Target, NrdH-redoxin from Devosia: MQTSSSTTIEIYTTPTCPDCRQLKAWFDQLGIPFEEHDLARPGVAEQAKARTGVRVAPITVVGTKVYYGTHDTQRARLRQDWPGLFGSGR

Starting nanobody (VHH), 117 residues: QVQLAESGGGLVQPGGSLRLSCSASGGDFDNYAMGWYRQAPGKQRELVASIGTKRYGLTNYADSVKGRFTISRDNVEKRVYLEMNNLKPEDTAVYYCNARRLGVDYWGQGTQVTVSS

Predicted structure:
């Protein structure tokens, strides 16, 4: 499974994305570090599409797994797949 | 493993003020989300206020305390504070410091706050 020693959460965002802000706030409140990639920068949307199959923010990557859709949908899936990291409920 | 110690609880009159402090040791403080929870007798423990990691520092407050309580963190001294103003009898509870990182919660021992005339 994904290593626990250096697991990095990456999120692809745009500057005015409400769901992105909700996800980032959620990660911060859980004490979970993340790296942010701005889809508005030249070439980033293309790279996101090549890497993940999607180019519409927010896109969260944990290890090899890709999550997209609304913040509610992503949070539910993240809790399901990574209960030790995100908790099983809340 | 972070260890947390609360202080500053006590008895106070309605409308009064109190400042809770939580010292953290034994961990990488900058990377913890910090918070204050409270539990009154017969009730579930509830979030009062939280503040995110040093990098983002995003705050959140329970509706019942907005405008009256302020959470802050001192990243040099590794402390978290809860400034409580205009205290009400319904604020009476044991207040717990919380640190959260990578899905794991750490708790202090709690400090009693009693608001009574």
């Amino acid at each position: 499974m994904q290593t626990s020693s250096s697991t990095t959460i990456e999120i692809y965002t745009t500057p005015t994305c409400p769901d992105c802000r909700q996800l980032k706030a959620w990660f911060d409140q859980l004490g979970i570090p993340f790296e942010e990639h701005d889809l508005a920068r030249p070439g980033v949307a293309e790279q996101a599409k090549a890497r993940t199959g999607v180019r519409v923010a927010p896109i969260t990557v944990v290890g090899t797994k890709v999550y997209y859709g609304t913040h509610d949908t992503q949070r539910a899936r993240l809790r399901q797949d990574w209960p030790g990291l995100f908790g099983s409920g809340r | 493993q972070v260890q947390l110690a609360e202080s500053g609880g006590g008895l106070v009159q309605p409308g009064g003020s109190l400042r809770l402090s939580c010292s953290a040791s034994g961990g990488d403080f900058d990377n913890y989300a910090m918070g204050w929870y409270r539990q009154a007798p017969g009730k579930q423990r509830e979030l009062v206020a939280s503040i995110g990691t040093k990098r983002y520092g995003l705050t959140n407050y329970a509706d019942s305390v907005k405008g009256r309580f302020t959470i802050s963190r001192d990243n040099v001294e590794k402390r978290v504070y809860l400034e409580m103003n205009n205290l009400k009898p319904e604020d009476t509870a044991v207040y717990y410091c919380n640190a959260r990182r990578l899905g794991v919660d750490y708790w202090g021992q709690g400090t009693q706050v009693t608001v009574s005339s």

The site centred on the end of a target helix (Ala25, Asp28, Gln29, Leu30) and the loop after it (Gly31 to Phe34). Binder Ala33, in CDR1, rested on Gln29, while Thr53, Tyr56 and Leu58 of CDR2 gathered around Asp28. From CDR3, Arg100 lay against target Leu30, and Leu102 reached the loop and nearby Leu85. Numbering is sequential along each chain and follows no antibody scheme.

Every structure and outcome here was computed, and none was measured at the bench. Each variant was made from, and compared with, the best design so far, called the incumbent.

## Variant 1: positions 52 and 58

Predicted affinity after changing Gly52 to Ile and Leu58 to Ala, both in CDR2, was sharply reduced. Gly52 had grazed target Asp28 and Gln29, while Leu58 had rested on Ala25 and hydrogen-bonded to Asp28 and Gln29 through its backbone. The variant could not be placed reliably. Added bulk or lost packing could have been responsible, and neither replacement was kept.

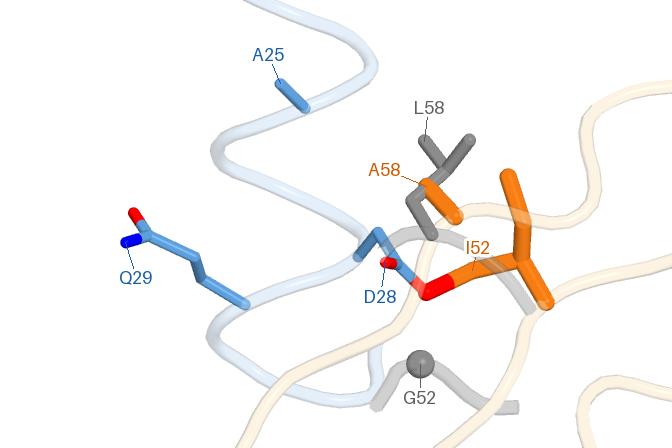
Gly52 to Ile and Leu58 to Ala, with old side chains gray, new ones orange, and target Ala25, Asp28 and Gln29 blue. Throughout, dashed lines are the polar contacts of just the one model drawn; the text goes by what most predictions agree on, which may be fewer bonds.

## Variant 2: position 52

Judged against the incumbent, the Gly52 to Arg variant had a far looser modelled hold. Glycine's light contact with target Asp28 and Gln29 gave way to an uncertain pose. This replacement was enough alone, suggesting that CDR2 lay too close to the helix to admit a long side chain.

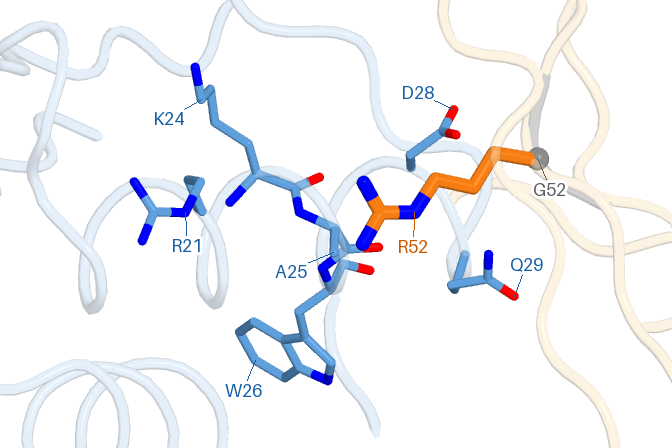
Gly52 to Arg, laid onto the earlier pose, near target Lys24, Ala25, Asp28 and Gln29.

## Variant 3: position 102

Checked in silico, Leu102 to Arg in CDR3 looked like a wash. Leucine had made backbone hydrogen bonds with target Leu30 and Gly31 and packed against Ile32 and Leu85. Arginine kept the Gly31 bond and lay against Pro33 and Leu85, its aliphatic stem perhaps standing in for leucine. Leu102 stayed.

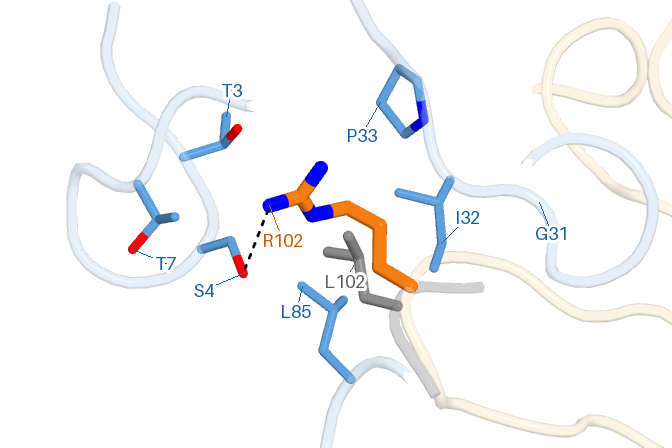
Leu102 to Arg among target Gly31, Ile32, Pro33 and Leu85.

## Variant 4: position 52

After Gly52 to Glu, computed affinity fell steeply, and no dependable pose emerged. The replacement would have put a carboxylate near target Asp28, but opposite-charged arginine had also fared badly. Crowding, or the loss of glycine's backbone freedom, seemed a likelier cause than repulsion alone.

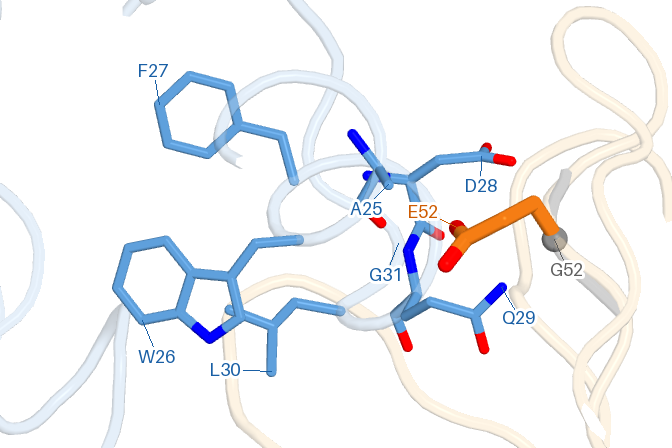
Gly52 to Glu, superimposed on the earlier pose, beside target Ala25, Asp28 and Gln29.

## Variant 5: position 52

With Gly52 to His, the predicted hold was much looser than the incumbent's. The nanobody had no convincing placement, plausibly because an imidazole ring could not fit where glycine had skimmed target Asp28 and Gln29. The starting design remained the incumbent.

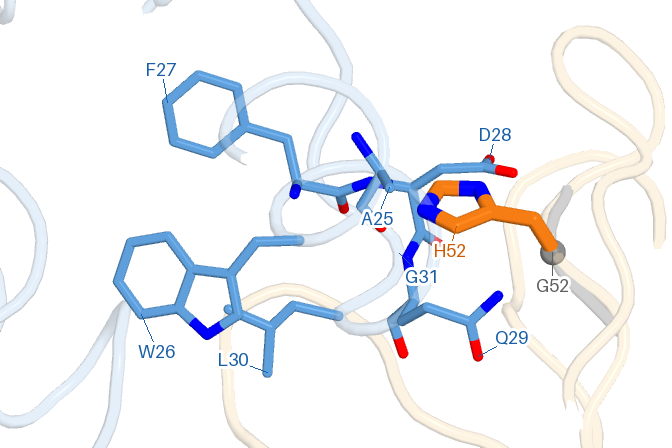
Gly52 to His, overlaid on the earlier pose, alongside target Ala25 through Gly31.

## Variant 6: position 100

In silico, Arg100 to Ile in CDR3 looked like a major upgrade. Arginine had packed against target Leu30, whereas isoleucine met both Leu30 and Arg90. Elsewhere, framework Tyr37 gained a hydrogen bond to target Arg90, and binder Gly103 gained a backbone hydrogen bond with Leu30.

A compact hydrophobic side chain probably suited the leucine surface, and removing a positive charge may have let Arg90 approach. This variant became the incumbent.

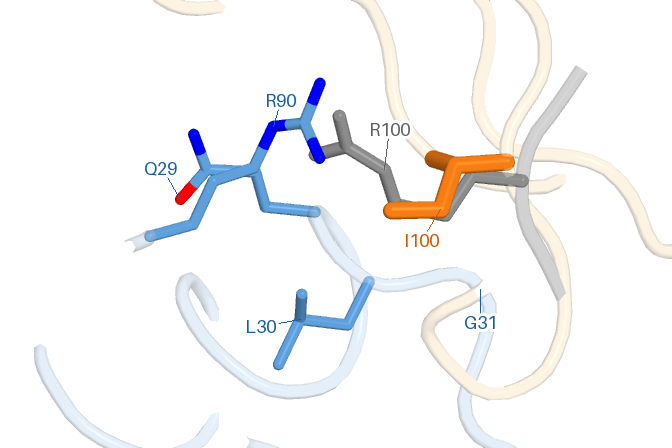
Arg100 to Ile with target Gln29, Leu30, Gly31 and Arg90.

## Variant 7: position 103

Expected affinity after Gly103 to Leu was greatly reduced. This CDR3 glycine had supplied the newly gained backbone bond with target Leu30, and the variant yielded no trustworthy pose. The loop may have needed a conformation, or a closeness to the target, that leucine could not manage.

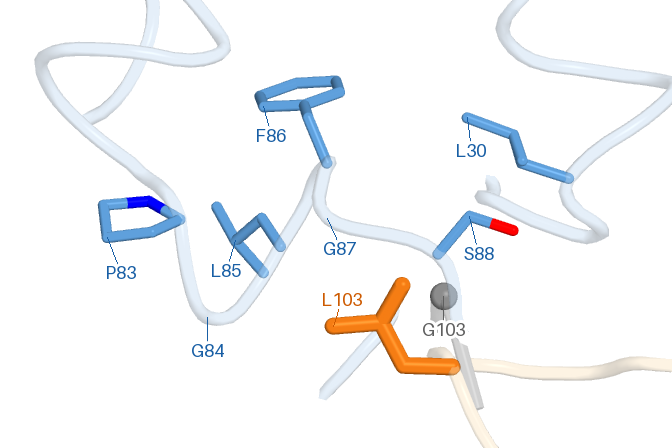
Gly103 to Leu near target Leu30, Gly84, Leu85 and Ser88.

## Variant 8: position 105

Against the incumbent, the Asp105 to Asn variant's modelled hold was looser. The CDR3 aspartate had formed a salt bridge with target Arg90, while asparagine only brushed Ser88. Because the two side chains are similar in size, the result pointed to the negative charge, and Asp105 was retained.

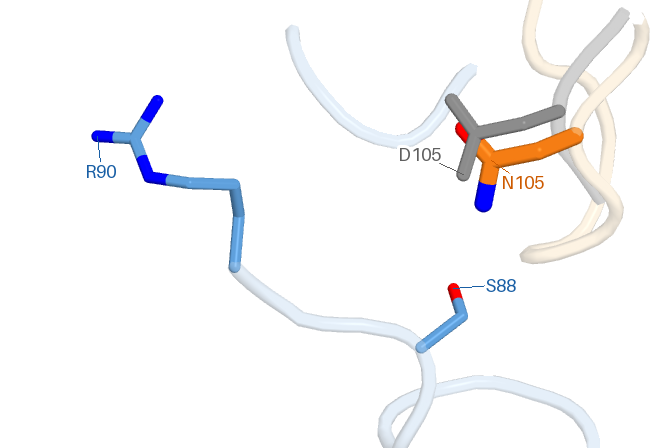
Asp105 to Asn beside target Ser88 and Arg90.

## Variant 9: position 102

Checked computationally, Leu102 to Asn came out about even. Asparagine preserved the backbone bonds with target Leu30 and Gly31 and the packing against Leu85, and binder Arg55 gained a hydrogen bond to the backbone of target Phe34. As with arginine earlier, the tolerance suggested that much of leucine's contribution came through its main chain. The incumbent stood.

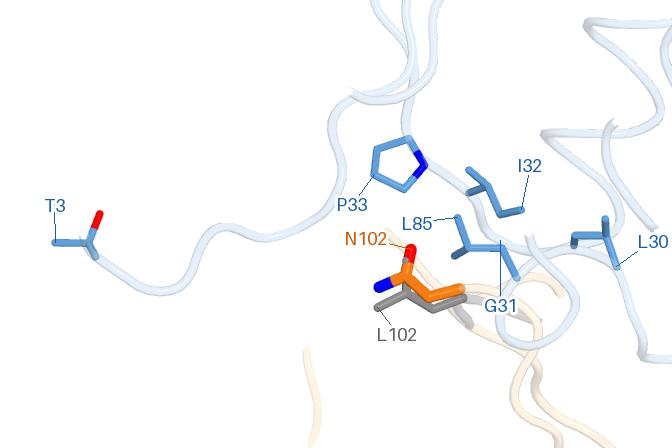
Leu102 to Asn with target Leu30, Gly31, Pro33 and Leu85.

## Variant 10: positions 100 and 102

After Ile100 to Tyr and Leu102 to Asp, predicted affinity dropped heavily. Ile100 had sat against target Leu30 and Arg90, and Leu102 against Leu85, but the new pair gave no credible pose. Tyrosine may have been too large, or aspartate costly to bury beside a hydrophobic residue. The two effects could not be separated.

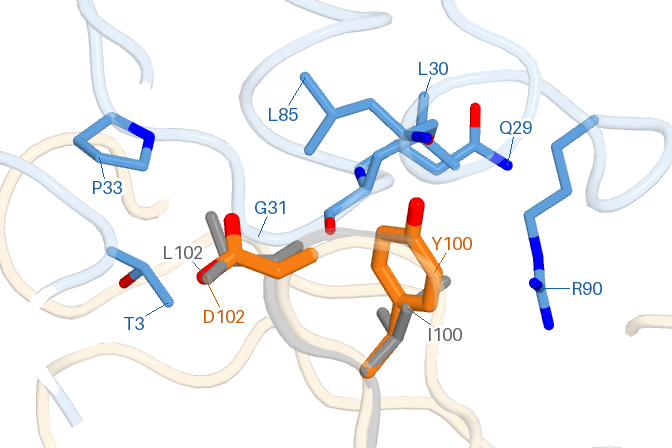
Ile100 to Tyr and Leu102 to Asp, laid onto the earlier pose, near target Leu30, Leu85 and Arg90.

## Variant 11: position 52

Gly52 to Glu, now tried with Ile100 present, left the computed hold far looser than the incumbent's. Glycine had made only glancing contact with target Asp28, yet glutamate again left the pose unresolved. The improvement in CDR3 had apparently not relaxed the constraint on CDR2.

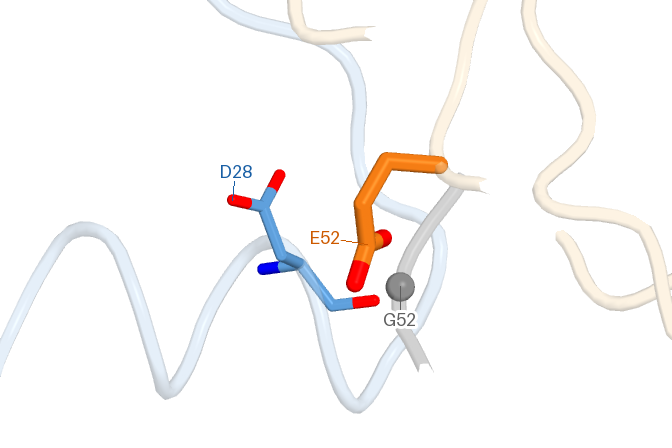
Gly52 to Glu next to target Asp28.

## Variant 12: positions 101 and 102

Modelled together, Arg101 to Tyr and Leu102 to Trp in CDR3 looked like an upgrade. Tyrosine, like arginine, only skimmed target Leu30 and Gly31, and added a light touch on Gln2. Tryptophan kept the backbone bonds with Leu30 and Gly31 and extended the packing from Leu85 to Ser4, Ser5, Ile32 and Pro33.

Elsewhere, binder Asn31 settled against target Pro33 and binder Thr53 against Asp28. Binder Arg55 gained a hydrogen bond to the Phe34 backbone, while Leu58 lost its backbone bond to Asp28. The broad indole ring offered a plausible explanation for the gain, although neither replacement was tested alone. Both were carried forward in the new incumbent.

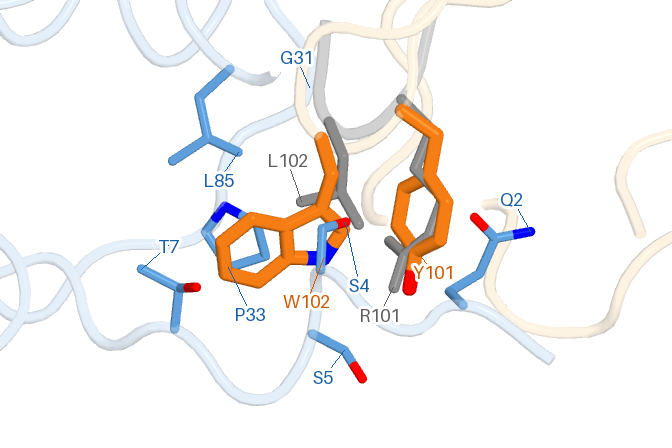
Arg101 to Tyr and Leu102 to Trp among target Gln2, Ser4, Ser5, Pro33 and Leu85.

## Variant 13: position 101

Predicted affinity after Tyr101 to Leu was reduced. Both side chains lightly touched target Gln2, Leu30 and Gly31, so the contacts did not explain the difference. Tyr101 was kept.

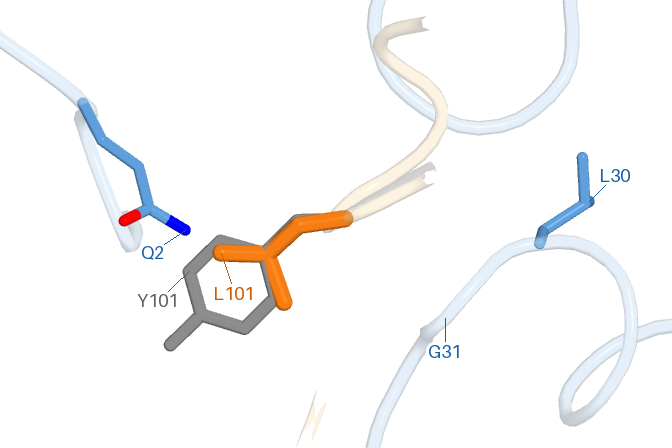
Tyr101 to Leu beside target Gln2, Leu30 and Gly31.

## Variant 14: positions 98 and 101

Compared with the incumbent, the variant combining Asn98 to Gln and Tyr101 to Met had a much looser predicted hold. At the base of CDR3, residue 98 still grazed target Arg90, while methionine stayed near Leu30 and Gly31 but no longer reached Gln2.

The larger changes lay elsewhere. Binder Tyr37 lost its bond to Arg90, and binder Asn31 and Thr53 lost their packing against Pro33 and Asp28, although Leu58 regained its backbone bond to Asp28. The replacements may have shifted how the nanobody sat, but neither could be singled out.

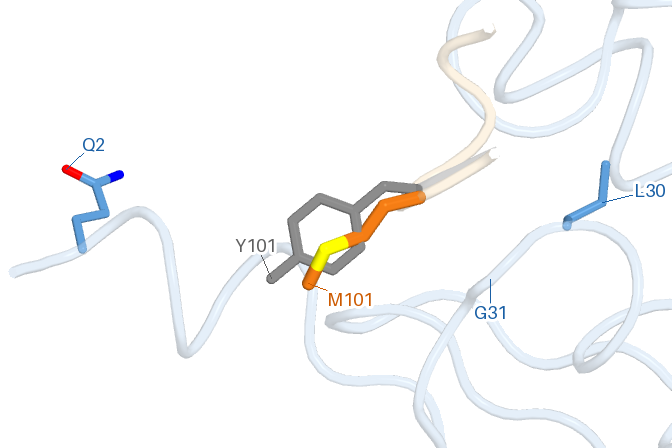
Tyr101 to Met with target Gln2, Leu30 and Gly31.

## Variant 15: positions 100 and 102

Checked in silico, Ile100 to Arg with Trp102 to Tyr looked like a severe downgrade. Arginine kept contact with target Leu30 but not Arg90. Tyrosine retained the backbone bonds and the packing against Ile32, Pro33 and Leu85, but gave up Ser4 and Ser5. Binder Tyr37 lost its Arg90 bond and Thr53 its Asp28 packing, while Leu58 recovered its bond to Asp28.

Variant 6 made the restored arginine a likely contributor, though the smaller ring at 102 may also have mattered.

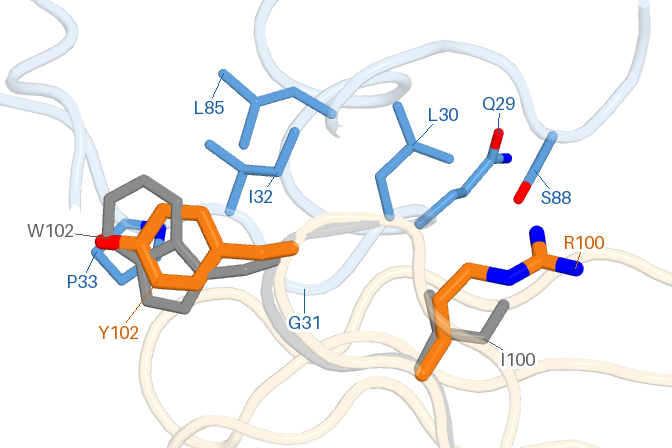
Ile100 to Arg and Trp102 to Tyr near target Leu30, Ile32, Pro33 and Leu85.

## Variant 16: position 105

Computed affinity after Asp105 to Ile was far lower. The salt bridge with target Arg90 gave way to a faint contact with Ser88, and binder Tyr37 and Ile100 also lost their hold on Arg90. Backbone bonds gained from binder Leu58 to Asp28 and from Gly103 to Ser88 did not compensate. Together with the asparagine result, this suggested that the carboxylate held Arg90 in place. The incumbent was unchanged.

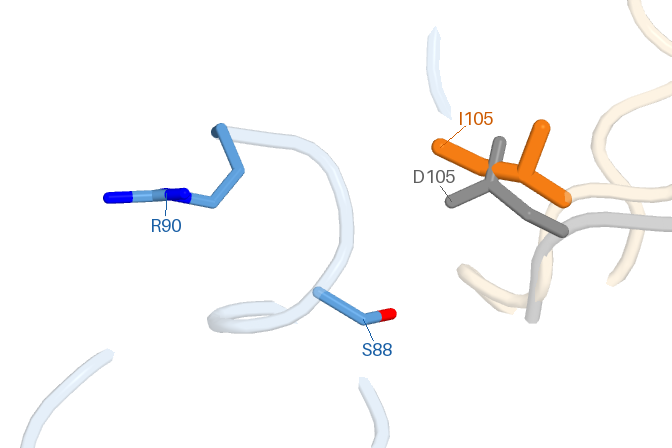
Asp105 to Ile beside target Ser88 and Arg90.

## The resulting design

The best design overall was variant 12, which carried Arg100 to Ile, Arg101 to Tyr and Leu102 to Trp. It was predicted to bind far better than the start, with moderate confidence in the modelled interface.

Final sequence: QVQLAESGGGLVQPGGSLRLSCSASGGDFDNYAMGWYRQAPGKQRELVASIGTKRYGLTNYADSVKGRFTISRDNVEKRVYLEMNNLKPEDTAVYYCNAIYWGVDYWGQGTQVTVSS

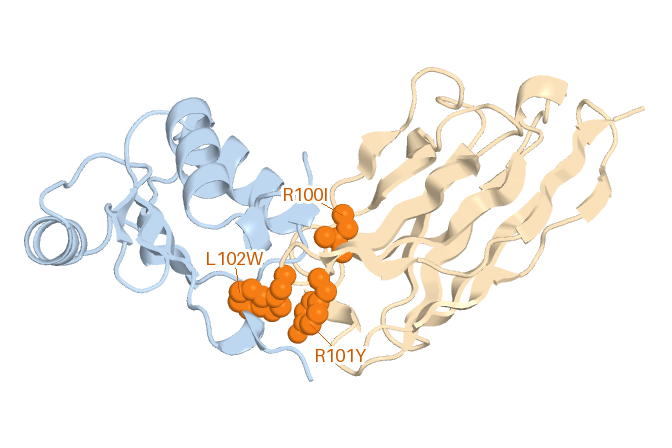
The whole final complex, with the target pale blue, the binder pale orange, and side chains that differ from the start as orange spheres.

## What the predictions favored

The predictions favored a CDR3 that hydrogen-bonded to the backbone of target Leu30 and Gly31 through residues 102 and 103, and that also engaged target Arg90. That arginine was best served by a compact hydrophobic isoleucine at 100 and a negatively charged aspartate at 105, with a hydrogen bond from framework Tyr37. Position 102 tolerated leucine, arginine and asparagine, but the best result paired a broad tryptophan there with tyrosine at 101. In CDR2, Thr53 and Tyr56 met target Asp28, Leu58 covered Ala25, and Arg55 formed a salt bridge with Glu36.

The predictions argued against arginine at 100, an uncharged residue at 105, and exchanging Tyr101 for leucine. They also strongly favored keeping glycine at 52 and 103, where every side chain tried left the nanobody without a reliable pose.